# Designing a minibinder against a YtkA-like domain

The target is a YtkA-like domain-containing protein from Cellulophaga phage phiST.

Target sequence, possibly one domain of the protein: MRKLILILSFLFISVGFDEVQDIQFVTATIYHAEEDQCNQDPSTTAFMYEIDMNDPYSDRIIAVSRDLLQAFPNESRVKIEGTRYDGIYTVRDKMNGRWTNKIDILINSDMAQGKWYKVKITRID

Starting minibinder: MSLNDMSDEELSRLFSEIVERKVARRRDRSPEDREEARDAIVLQFLSLLGDDFYSEGVSQDPNDPEGARYPFSRRDPPGVDFDEVFREFLALD

Co-folded model of the target and the binder:
């Protein structure tokens, strides 16, 4: 009888955990807010967000590959673990359609470059 | 000498050399195709490490471009036979 009560208590805790954030392991790279031939407005993300061009990193923006948009849609809040730039970010951009299971961290041009594998991302909103 | 006796730095350099050799053999024309191939090759190796993978990634330091680019930085605790892992990795296309 005591063991059944403990199981029920665990189930109630588990119901509260049904709101646990989505977790995925991805490849992470970095990018800059730079003009290219296909995009003449580097201050505006694919989701029409206006970047602070004086300090783009201050916006804490990531781009995600398109396969990740269902779990990590525009405006979602994402915790990143396993990079030089760990922390909390907002999805404001999307990557070129060739990429899968990948995120791109918006940094300033004078910040260290990098690439990381098996990076943990957690949706926290 | 067994690869299990090598330092993490030496293993990372060996890994990086093998990755770049595999990428070069593919003769991909675009930088994006080469990066995609590189990612696939690195992820193959990491899958061979299994649960012994030390997941703390390493950034490429712009002040040391010759540093390890594809590190599995640490084994903690070691449960991986690197002689076997590298043998399997080298056998993959």
């Amino acid at each position: 009888m005591r063991k059944l009560i403990l199981i029920l208590s665990f189930l109630f805790i588990s119901v509260g955990f049904d709101e646990v954030q989505d977790i995925q392991f991805v490849t992470a790279t970095i990018y800059h807010a730079e003009e290219d031939q296909c995009n003449q407005d580097p201050s505006t993300t694919a989701f029409m967000y206006e970047i602070d061009m004086n300090d783009p990193y201050s916006d804490r923006i990531i781009a995600v590959s398109r396969d990740l948009l269902q779990a990590f849609p525009n405006e979602s809040r994402v915790k990143i673990e396993g990079t030089r730039y760990d922390g909390i970010y907002t999805v404001r951009d999307k990557m070129n359609g060739r990429w899968t299971n990948k995120i791109d961290i918006l940094i300033n041009s004078d910040m260290a470059q990098g690439k990381w594998y098996k990076v943990k991302i957690t949706r926290i909103d | 000498m067994s690869l299990n006796d090598m330092s993490d730095e030496e293993l990372s350099r060996l890994f990086s050399e093998i990755v770049e050799r595999k990428v070069a053999r593919r003769r991909d024309r675009s930088p994006e195709d080469r990066e995609e191939a590189r990612d696939a090759i690195v992820l193959q190796f990491l899958s061979l490490l299994g649960d012994d993978f030390y997941s703390e990634g390493v950034s490429q330091d712009p002040n040391d471009p010759e540093g390890a680019r594809y590190p599995f930085s640490r084994r903690d605790p070691p449960g991986v036979d690197f002689d076997e892992v590298f043998r399997e990795f080298l056998a993959l296309d």

Every structure and change in binding described here is a computed estimate, presumably reasonable, and none has been measured.

## Helix 2 and the target's R98 and W99

The starting design serves as the current lead, and the first variant is E32N+E36A+L46D, all in the binder's helix 2. E32 rests against target R98 and W99, E36 forms a salt bridge with R98 and touches W99, and L46 lies against target Y117 and K118. The variant is predicted to bind far more weakly, and it cannot be placed reliably on the target. Losing an ion pair while putting a charge into a hydrophobic contact is a likely cause.

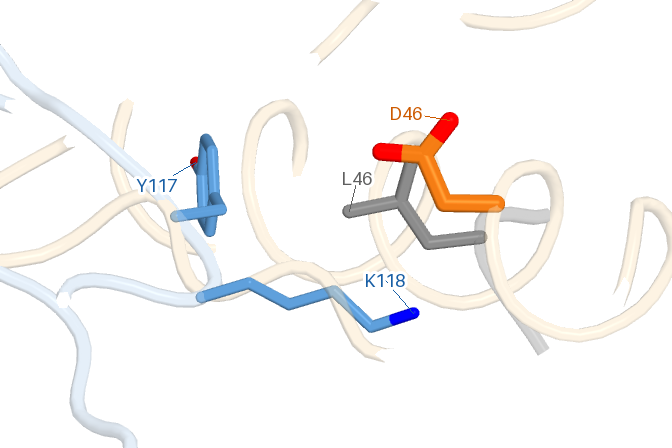
L46D beside target Y117 and K118, overlaid on the lead's pose, with the old side chain gray, the new one orange and target residues blue. Only one of the repeated predictions is pictured each time, with dashes for its possible hydrogen bonds; the text follows the consensus of the predictions, so the two can differ.

E32D+D33G+E36Y changes the acids around target R98: D33 and E36 pair with its charge, while E32 lies against it and target W99. This variant underperforms badly in silico, with no dependable binding mode. Neither glycine nor tyrosine can supply a salt bridge, and glycine may also loosen the helix.

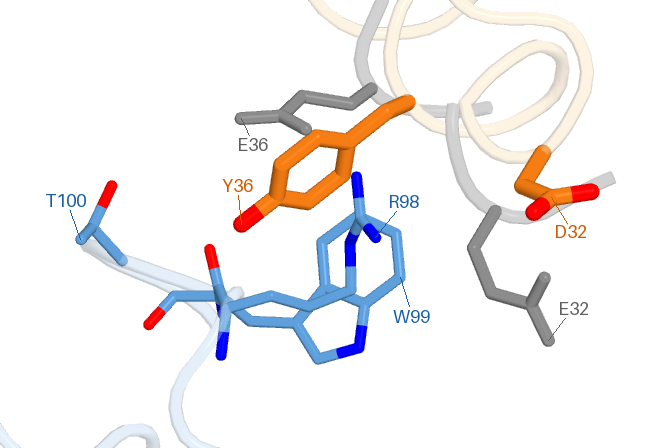
E36Y and E32D, overlaid on the lead's pose, near target R98, W99 and T100.

In D33E+E35F, the mutations fall on D33, a partner of target R98, and on E35, which leans on target W99 and bridges to K102 and K115. The pair is expected to reduce affinity sharply, and the modelled complex is uncertain. Since D33E preserves its charge, suspicion falls mainly on the phenylalanine, which cannot balance the lysines.

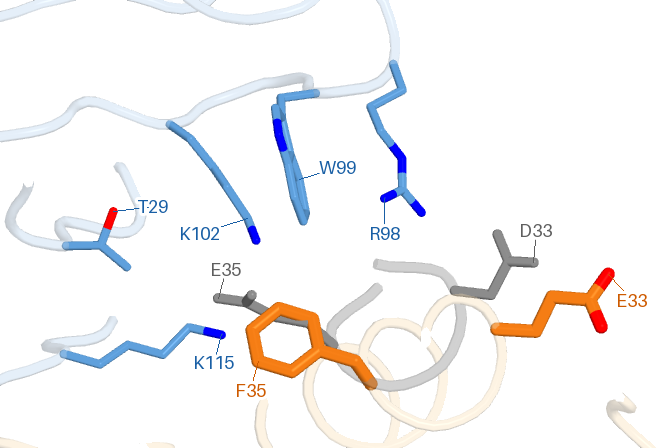
E35F and D33E with target T29, R98, W99, K102 and K115.

E32G+E35R+E36K replaces the glutamates that surround target W99 and face target R98, K102 and K115. Binding is predicted to be much worse, and no clear docking arrangement emerges. Arginine and lysine would bring positive charge to an already positive surface, so repulsion is a natural explanation.

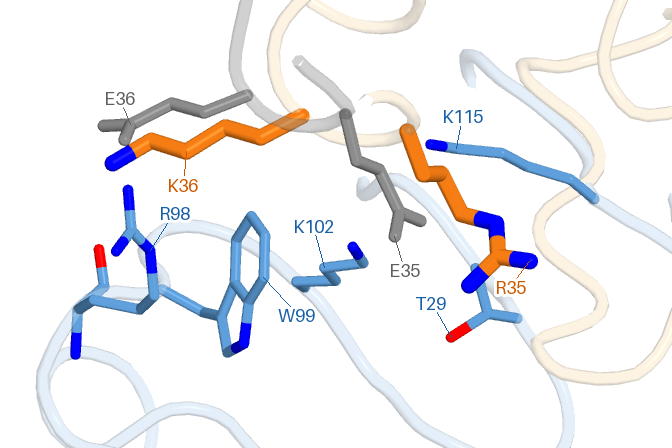
E35R and E36K, overlaid on the lead's pose, with target T29, R98, W99, K102 and K115.

## Helix 2 and the target's Y117 strand

D33W+L46W+S55W puts tryptophan at three binder sites. D33 pairs with target R98, L46 sits against target Y117 and K118, and the loop residue S55 grazes Y117. The variant is predicted to bind far more weakly, and its position on the target is unresolved. The large rings may be hard to accommodate, although no single one can be blamed.

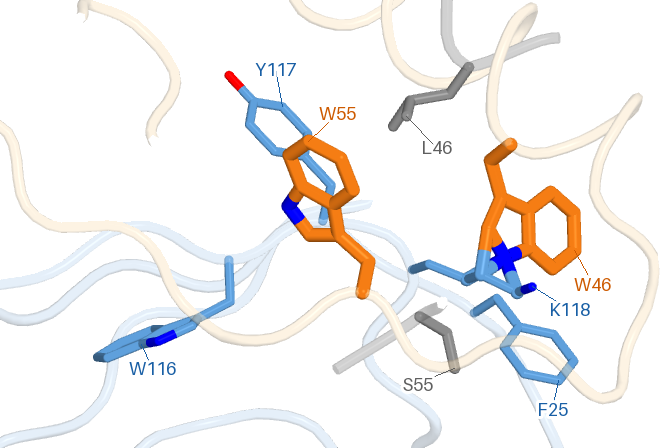
L46W and S55W with target F25, W116, Y117 and K118.

Next comes E35D+L43I+S55G. In the current lead, E35 reaches target W99, K102 and K115, while L43 presses on target Y117 and S55 skims it. The variant underperforms in silico. The binder shifts: D35 keeps W99 but pairs with target R98, and binder E36 trades R98 for K102. Binder E32 also leaves R98, while I43 stays on Y117 and G55 gains a backbone hydrogen bond to it. Aspartate may be too short to hold the original arrangement, suggesting that reach matters as well as charge.

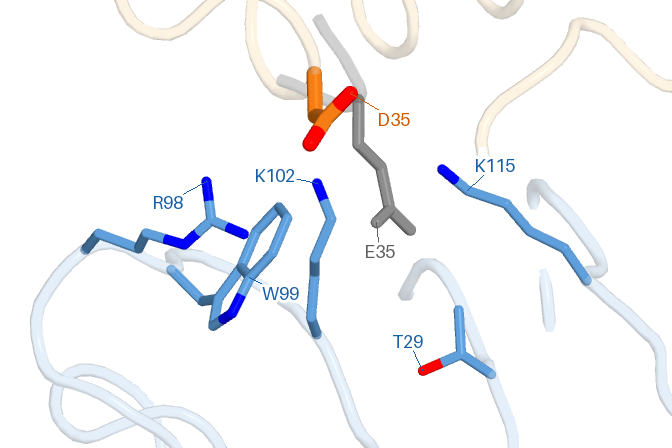
E35D with target T29, R98, W99, K102 and K115.

L43I+L46F alters two helix leucines that cover target Y117, with L46 also meeting K118. It is predicted to bind worse. F46 keeps both partners, but I43 has no lasting contact with the target. The branched isoleucine may fit less well alongside a bulky phenylalanine, since it does reach Y117 in the preceding variant.

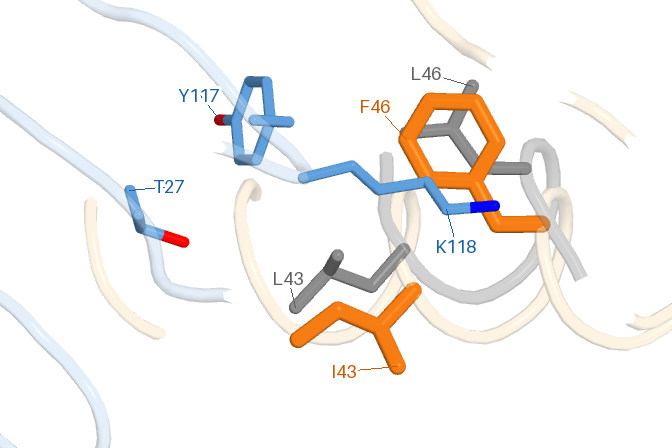
L46F and L43I with target T27, Y117 and K118.

E36H+L46V+F53A involves E36, which engages target R98 and W99, L46, which rests on target Y117 and K118, and loop residue F53, which brushes K118. A large reduction in affinity is expected. H36 retains W99 without the salt bridge, V46 retains only K118, and A53 falls out of contact. Binder E32 now pairs with R98, apparently too little to offset the lost charge and thinner hydrophobic cover.

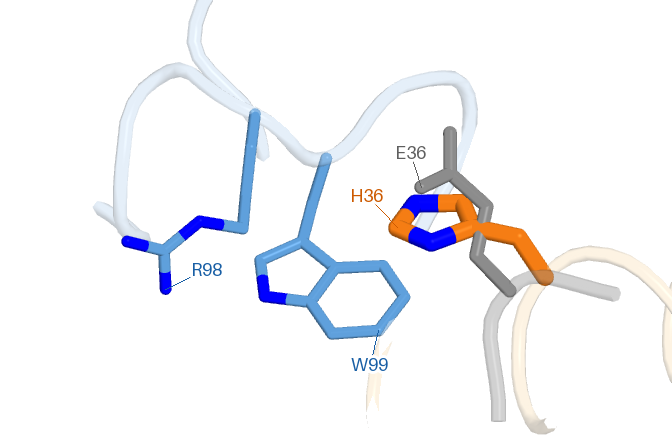
E36H with target R98 and W99.

With D33H+E36S+L46A, the residues replaced are the binder's salt-bridge partners for target R98 and its leucine on target Y117 and K118. The variant underperforms by a wide margin in silico and yields no trustworthy complex. It probably weakens the charged and hydrophobic ends of the helix face at once.

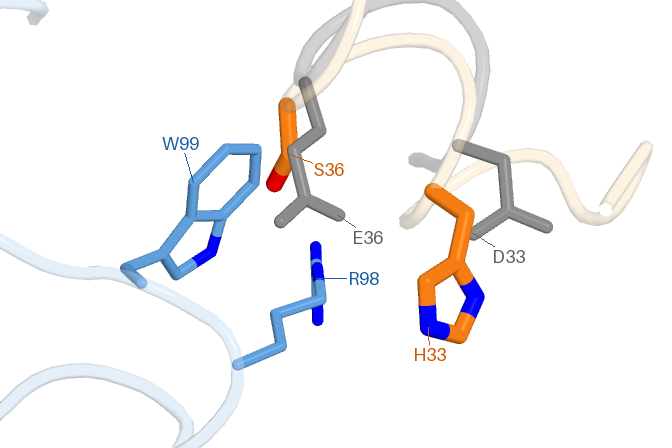
E36S and D33H with target R98 and W99.

## The middle of helix 2 and its surroundings

D39P+V42L+Q60E reaches the centre of the helix. D39 forms salt bridges with target K102 and K115, and both touches and hydrogen bonds to Y117. V42 also meets that tyrosine, while loop residue Q60 has no regular partner. The variant is predicted to bind much worse, with no settled placement. Proline removes the carboxylate and tends to break helices, making it the likeliest cause.

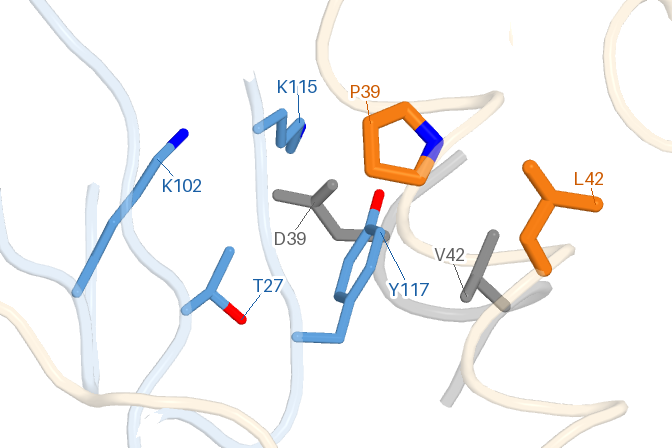
D39P and V42L, overlaid on the lead's pose, with target T27, K102, K115 and Y117.

E32Q+D33E+L43S changes E32 and D33, both in contact with target R98, and L43, which lies on target Y117. These mutations are expected to reduce affinity greatly, and the binding geometry is unclear. A small polar serine would cover the aromatic ring poorly, and neutralizing E32 may add to the cost.

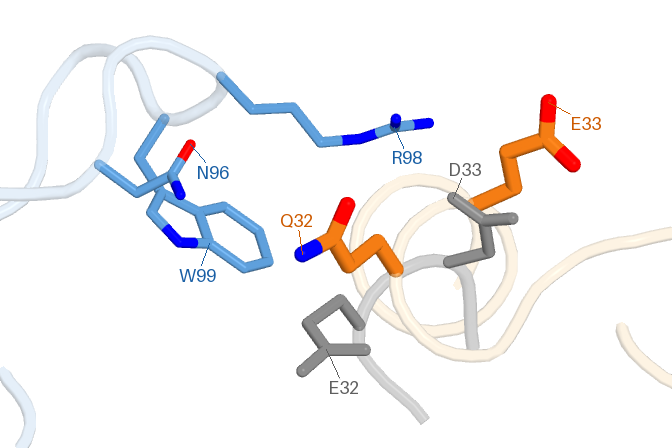
E32Q and D33E with target N96, R98 and W99.

In D39W+S59A+Y70L, tryptophan replaces the aspartate that links target K102, K115 and Y117. Among the binder's loop residues, S59 lightly contacts target R84, Q113 and G114, and Y70 leans on Y117. Much weaker binding is predicted, without a credible docked structure. Plausibly, the indole both crowds the site and deprives the lysines of a countercharge.

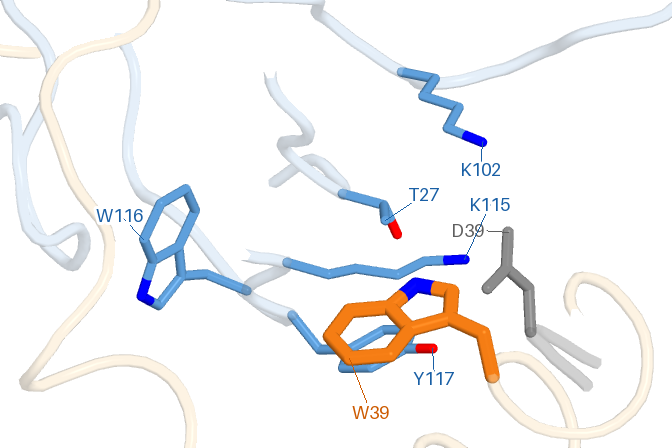
D39W, overlaid on the lead's pose, with target T27, K102, K115, W116 and Y117.

D33L+L43Q makes an acidic partner of target R98 hydrophobic, and a hydrophobic partner of target Y117 polar. The variant strongly underperforms in silico, and its contacts cannot be assigned with confidence. Either mismatch could contribute, though the result echoes the L43S variant in suggesting that position 43 should stay nonpolar.

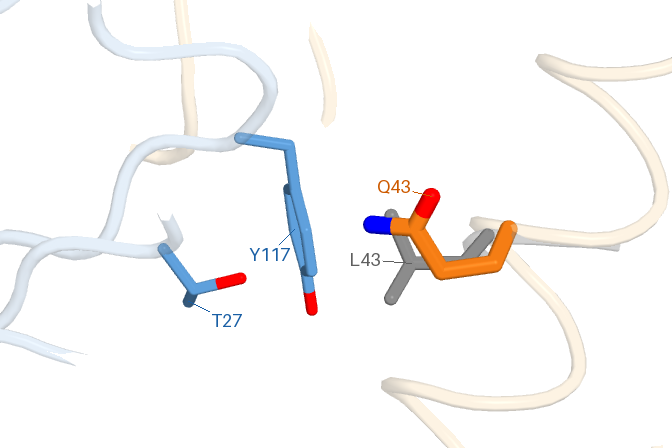
L43Q with target T27 and Y117.

E36Y+D39E+P62N changes E36, beside target R98 and W99, and D39, beside target K102, K115 and Y117. Loop residue P62 makes no consistent contact. The variant is predicted to bind far worse and has no well-defined orientation. Tyrosine removes the charge at 36, and the longer acid at 39 may overshoot its partners.

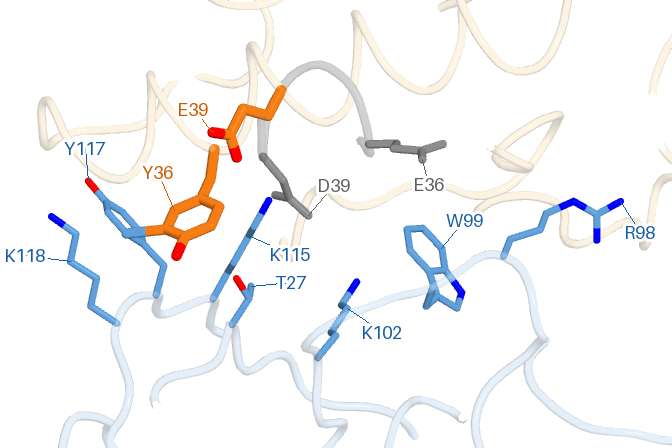
D39E and E36Y with target T27, R98, W99, K102, K115, Y117 and K118.

R38E+Y70F+S73T alters Y70, which rests on target Y117, along with helix residue R38 and loop residue S73, neither in stable contact. It outperforms the starting design in silico and becomes the current lead. E38 and F70 only graze Y117, and T73 stays clear, so the contacts do not explain the gain. Exchanging a positive charge for a negative one may suit the basic target surface, but that effect is not isolated.

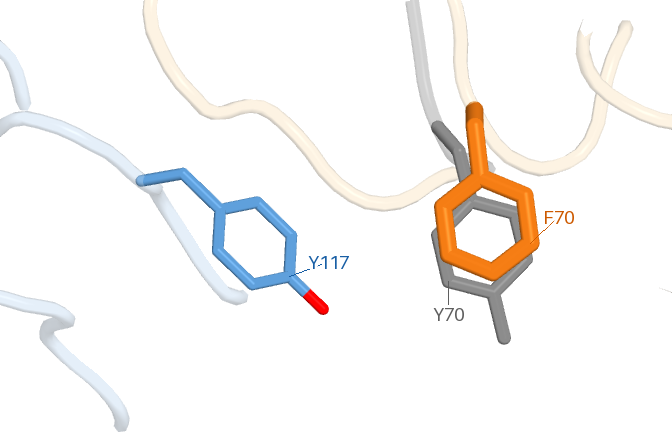
Y70F beside target Y117.

## The loop after helix 2 and the acidic face

D33E+G57E is made on this new lead, where D33 pairs with target R98 and loop residue G57 brushes target K115, W116 and Y117. The variant is predicted to bind more tightly, and both mutations are carried forward. E57 forms a salt bridge with target R84 and lies against W116, to which it hydrogen bonds. Binder V58 gains a backbone hydrogen bond with K115 and nestles against K115 and Y117. Because E33 keeps only a faint contact with R98, the loop is the more probable source of the gain.

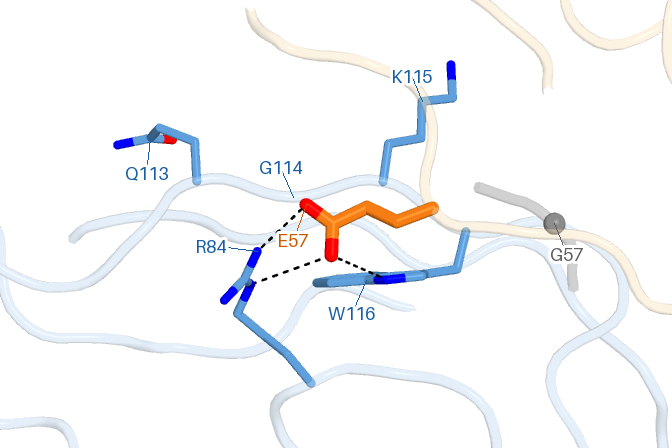
G57E with target R84, Q113, G114, K115 and W116, the earlier binder overlaid on the new pose.

D51E+E56L+P77A changes three loop residues that lack persistent target contacts. The combination is expected to enhance affinity, and it becomes the current lead. L56 lies against target Y117 and hydrogen bonds to it backbone to backbone, E51 skims target K118, and A77 remains out of contact. Binder L43 now reaches K118 and S55 hydrogen bonds to the backbone of target G82, while E57 loses its bridge to target R84 and E36 sits less snugly against R98. Closer pairing of the loop with the target strand seems to outweigh these losses.

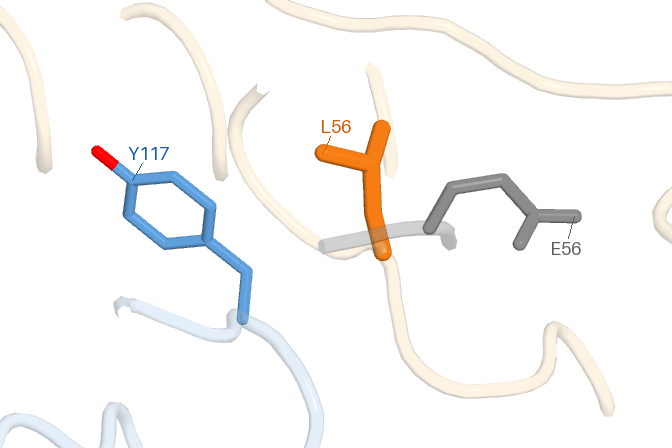
E56L beside target Y117.

E35Q+D39A+L56I replaces the acids that pair with target K102 and K115, together with the new leucine on target Y117. Binding is predicted to be far weaker than for the current lead, and no reliable complex forms in the model. The lysines' loss of their acidic partners is the likely reason, although isoleucine may also disturb the loop.

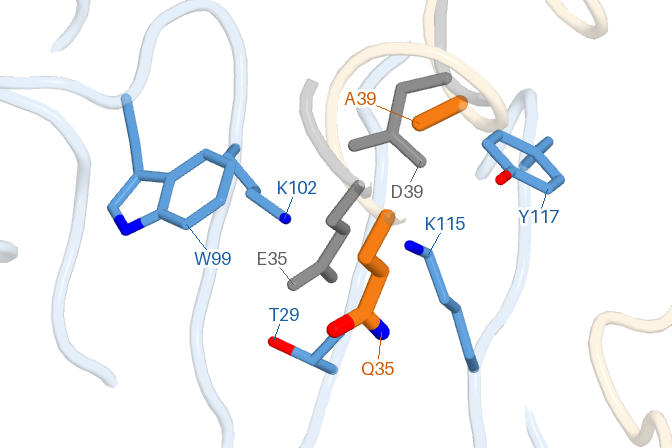
D39A and E35Q, overlaid on the lead's pose, with target T29, W99, K102, K115 and Y117.

E36N+Y54D+Q60M changes E36, which bridges to target R98 and touches W99, and two loop residues with glancing contacts: Y54 with target K118, and Q60 with target Q113, G114 and K115. The variant underperforms the current lead in silico. N36 keeps W99 and hydrogen bonds to the R98 backbone, D54 loses contact, and M60 still brushes G114 and K115. Binder E32 takes up the R98 salt bridge, while K118 leaves binder L43 and L46 and hydrogen bonds to the G50 backbone. The lost charge at 36 and the lost leucine contacts may both contribute.

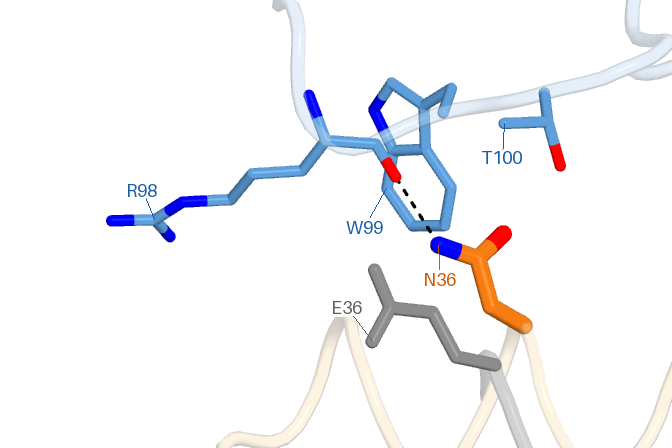
E36N with target R98, W99 and T100.

## The whole interface

The best design overall is D33E+R38E+D51E+E56L+G57E+Y70F+S73T+P77A. It is predicted to bind far more tightly than the starting design, and its interface is modelled with confidence.

Final sequence: MSLNDMSDEELSRLFSEIVERKVARRRDRSPEEREEAEDAIVLQFLSLLGEDFYSLEVSQDPNDPEGARFPFTRRDAPGVDFDEVFREFLALD

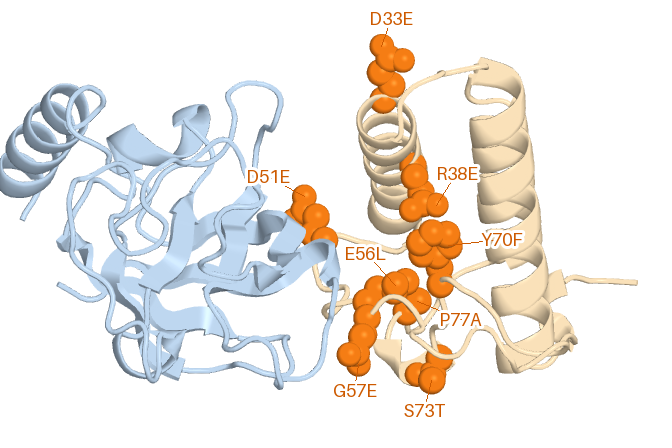
The final complex, with the target pale blue, the binder pale orange and side chains that differ from the start as orange spheres.

The predictions favor a helix with an acidic patch followed by a hydrophobic one. Binder E35 and D39 pair with target K102 and K115, E36 pairs with R98, and E32, E35 and E36 gather around target W99. Glutamate at 35 and 36 and aspartate at 39 are the safest choices, whereas position 33 can accept either acid. Farther along, binder V42, L43 and L46, helped by F70, provide nonpolar cover for target Y117 and K118.

They also favor a loop that runs along target K115 to Y117. Binder L56 and V58 combine backbone hydrogen bonds with aliphatic contacts, E57 offers a hydrogen bond partner to target W116, and S55 reaches the backbone of target G82.

Because the mutations come in groups, the rule for any one position is an inference. Taken together, the predictions argue against neutralizing or reversing the helix acids, placing proline or a large ring at 39, and making 43 or 46 polar, smaller or bulkier. They favor preserving that helix face and adding contacts from the adjacent loop.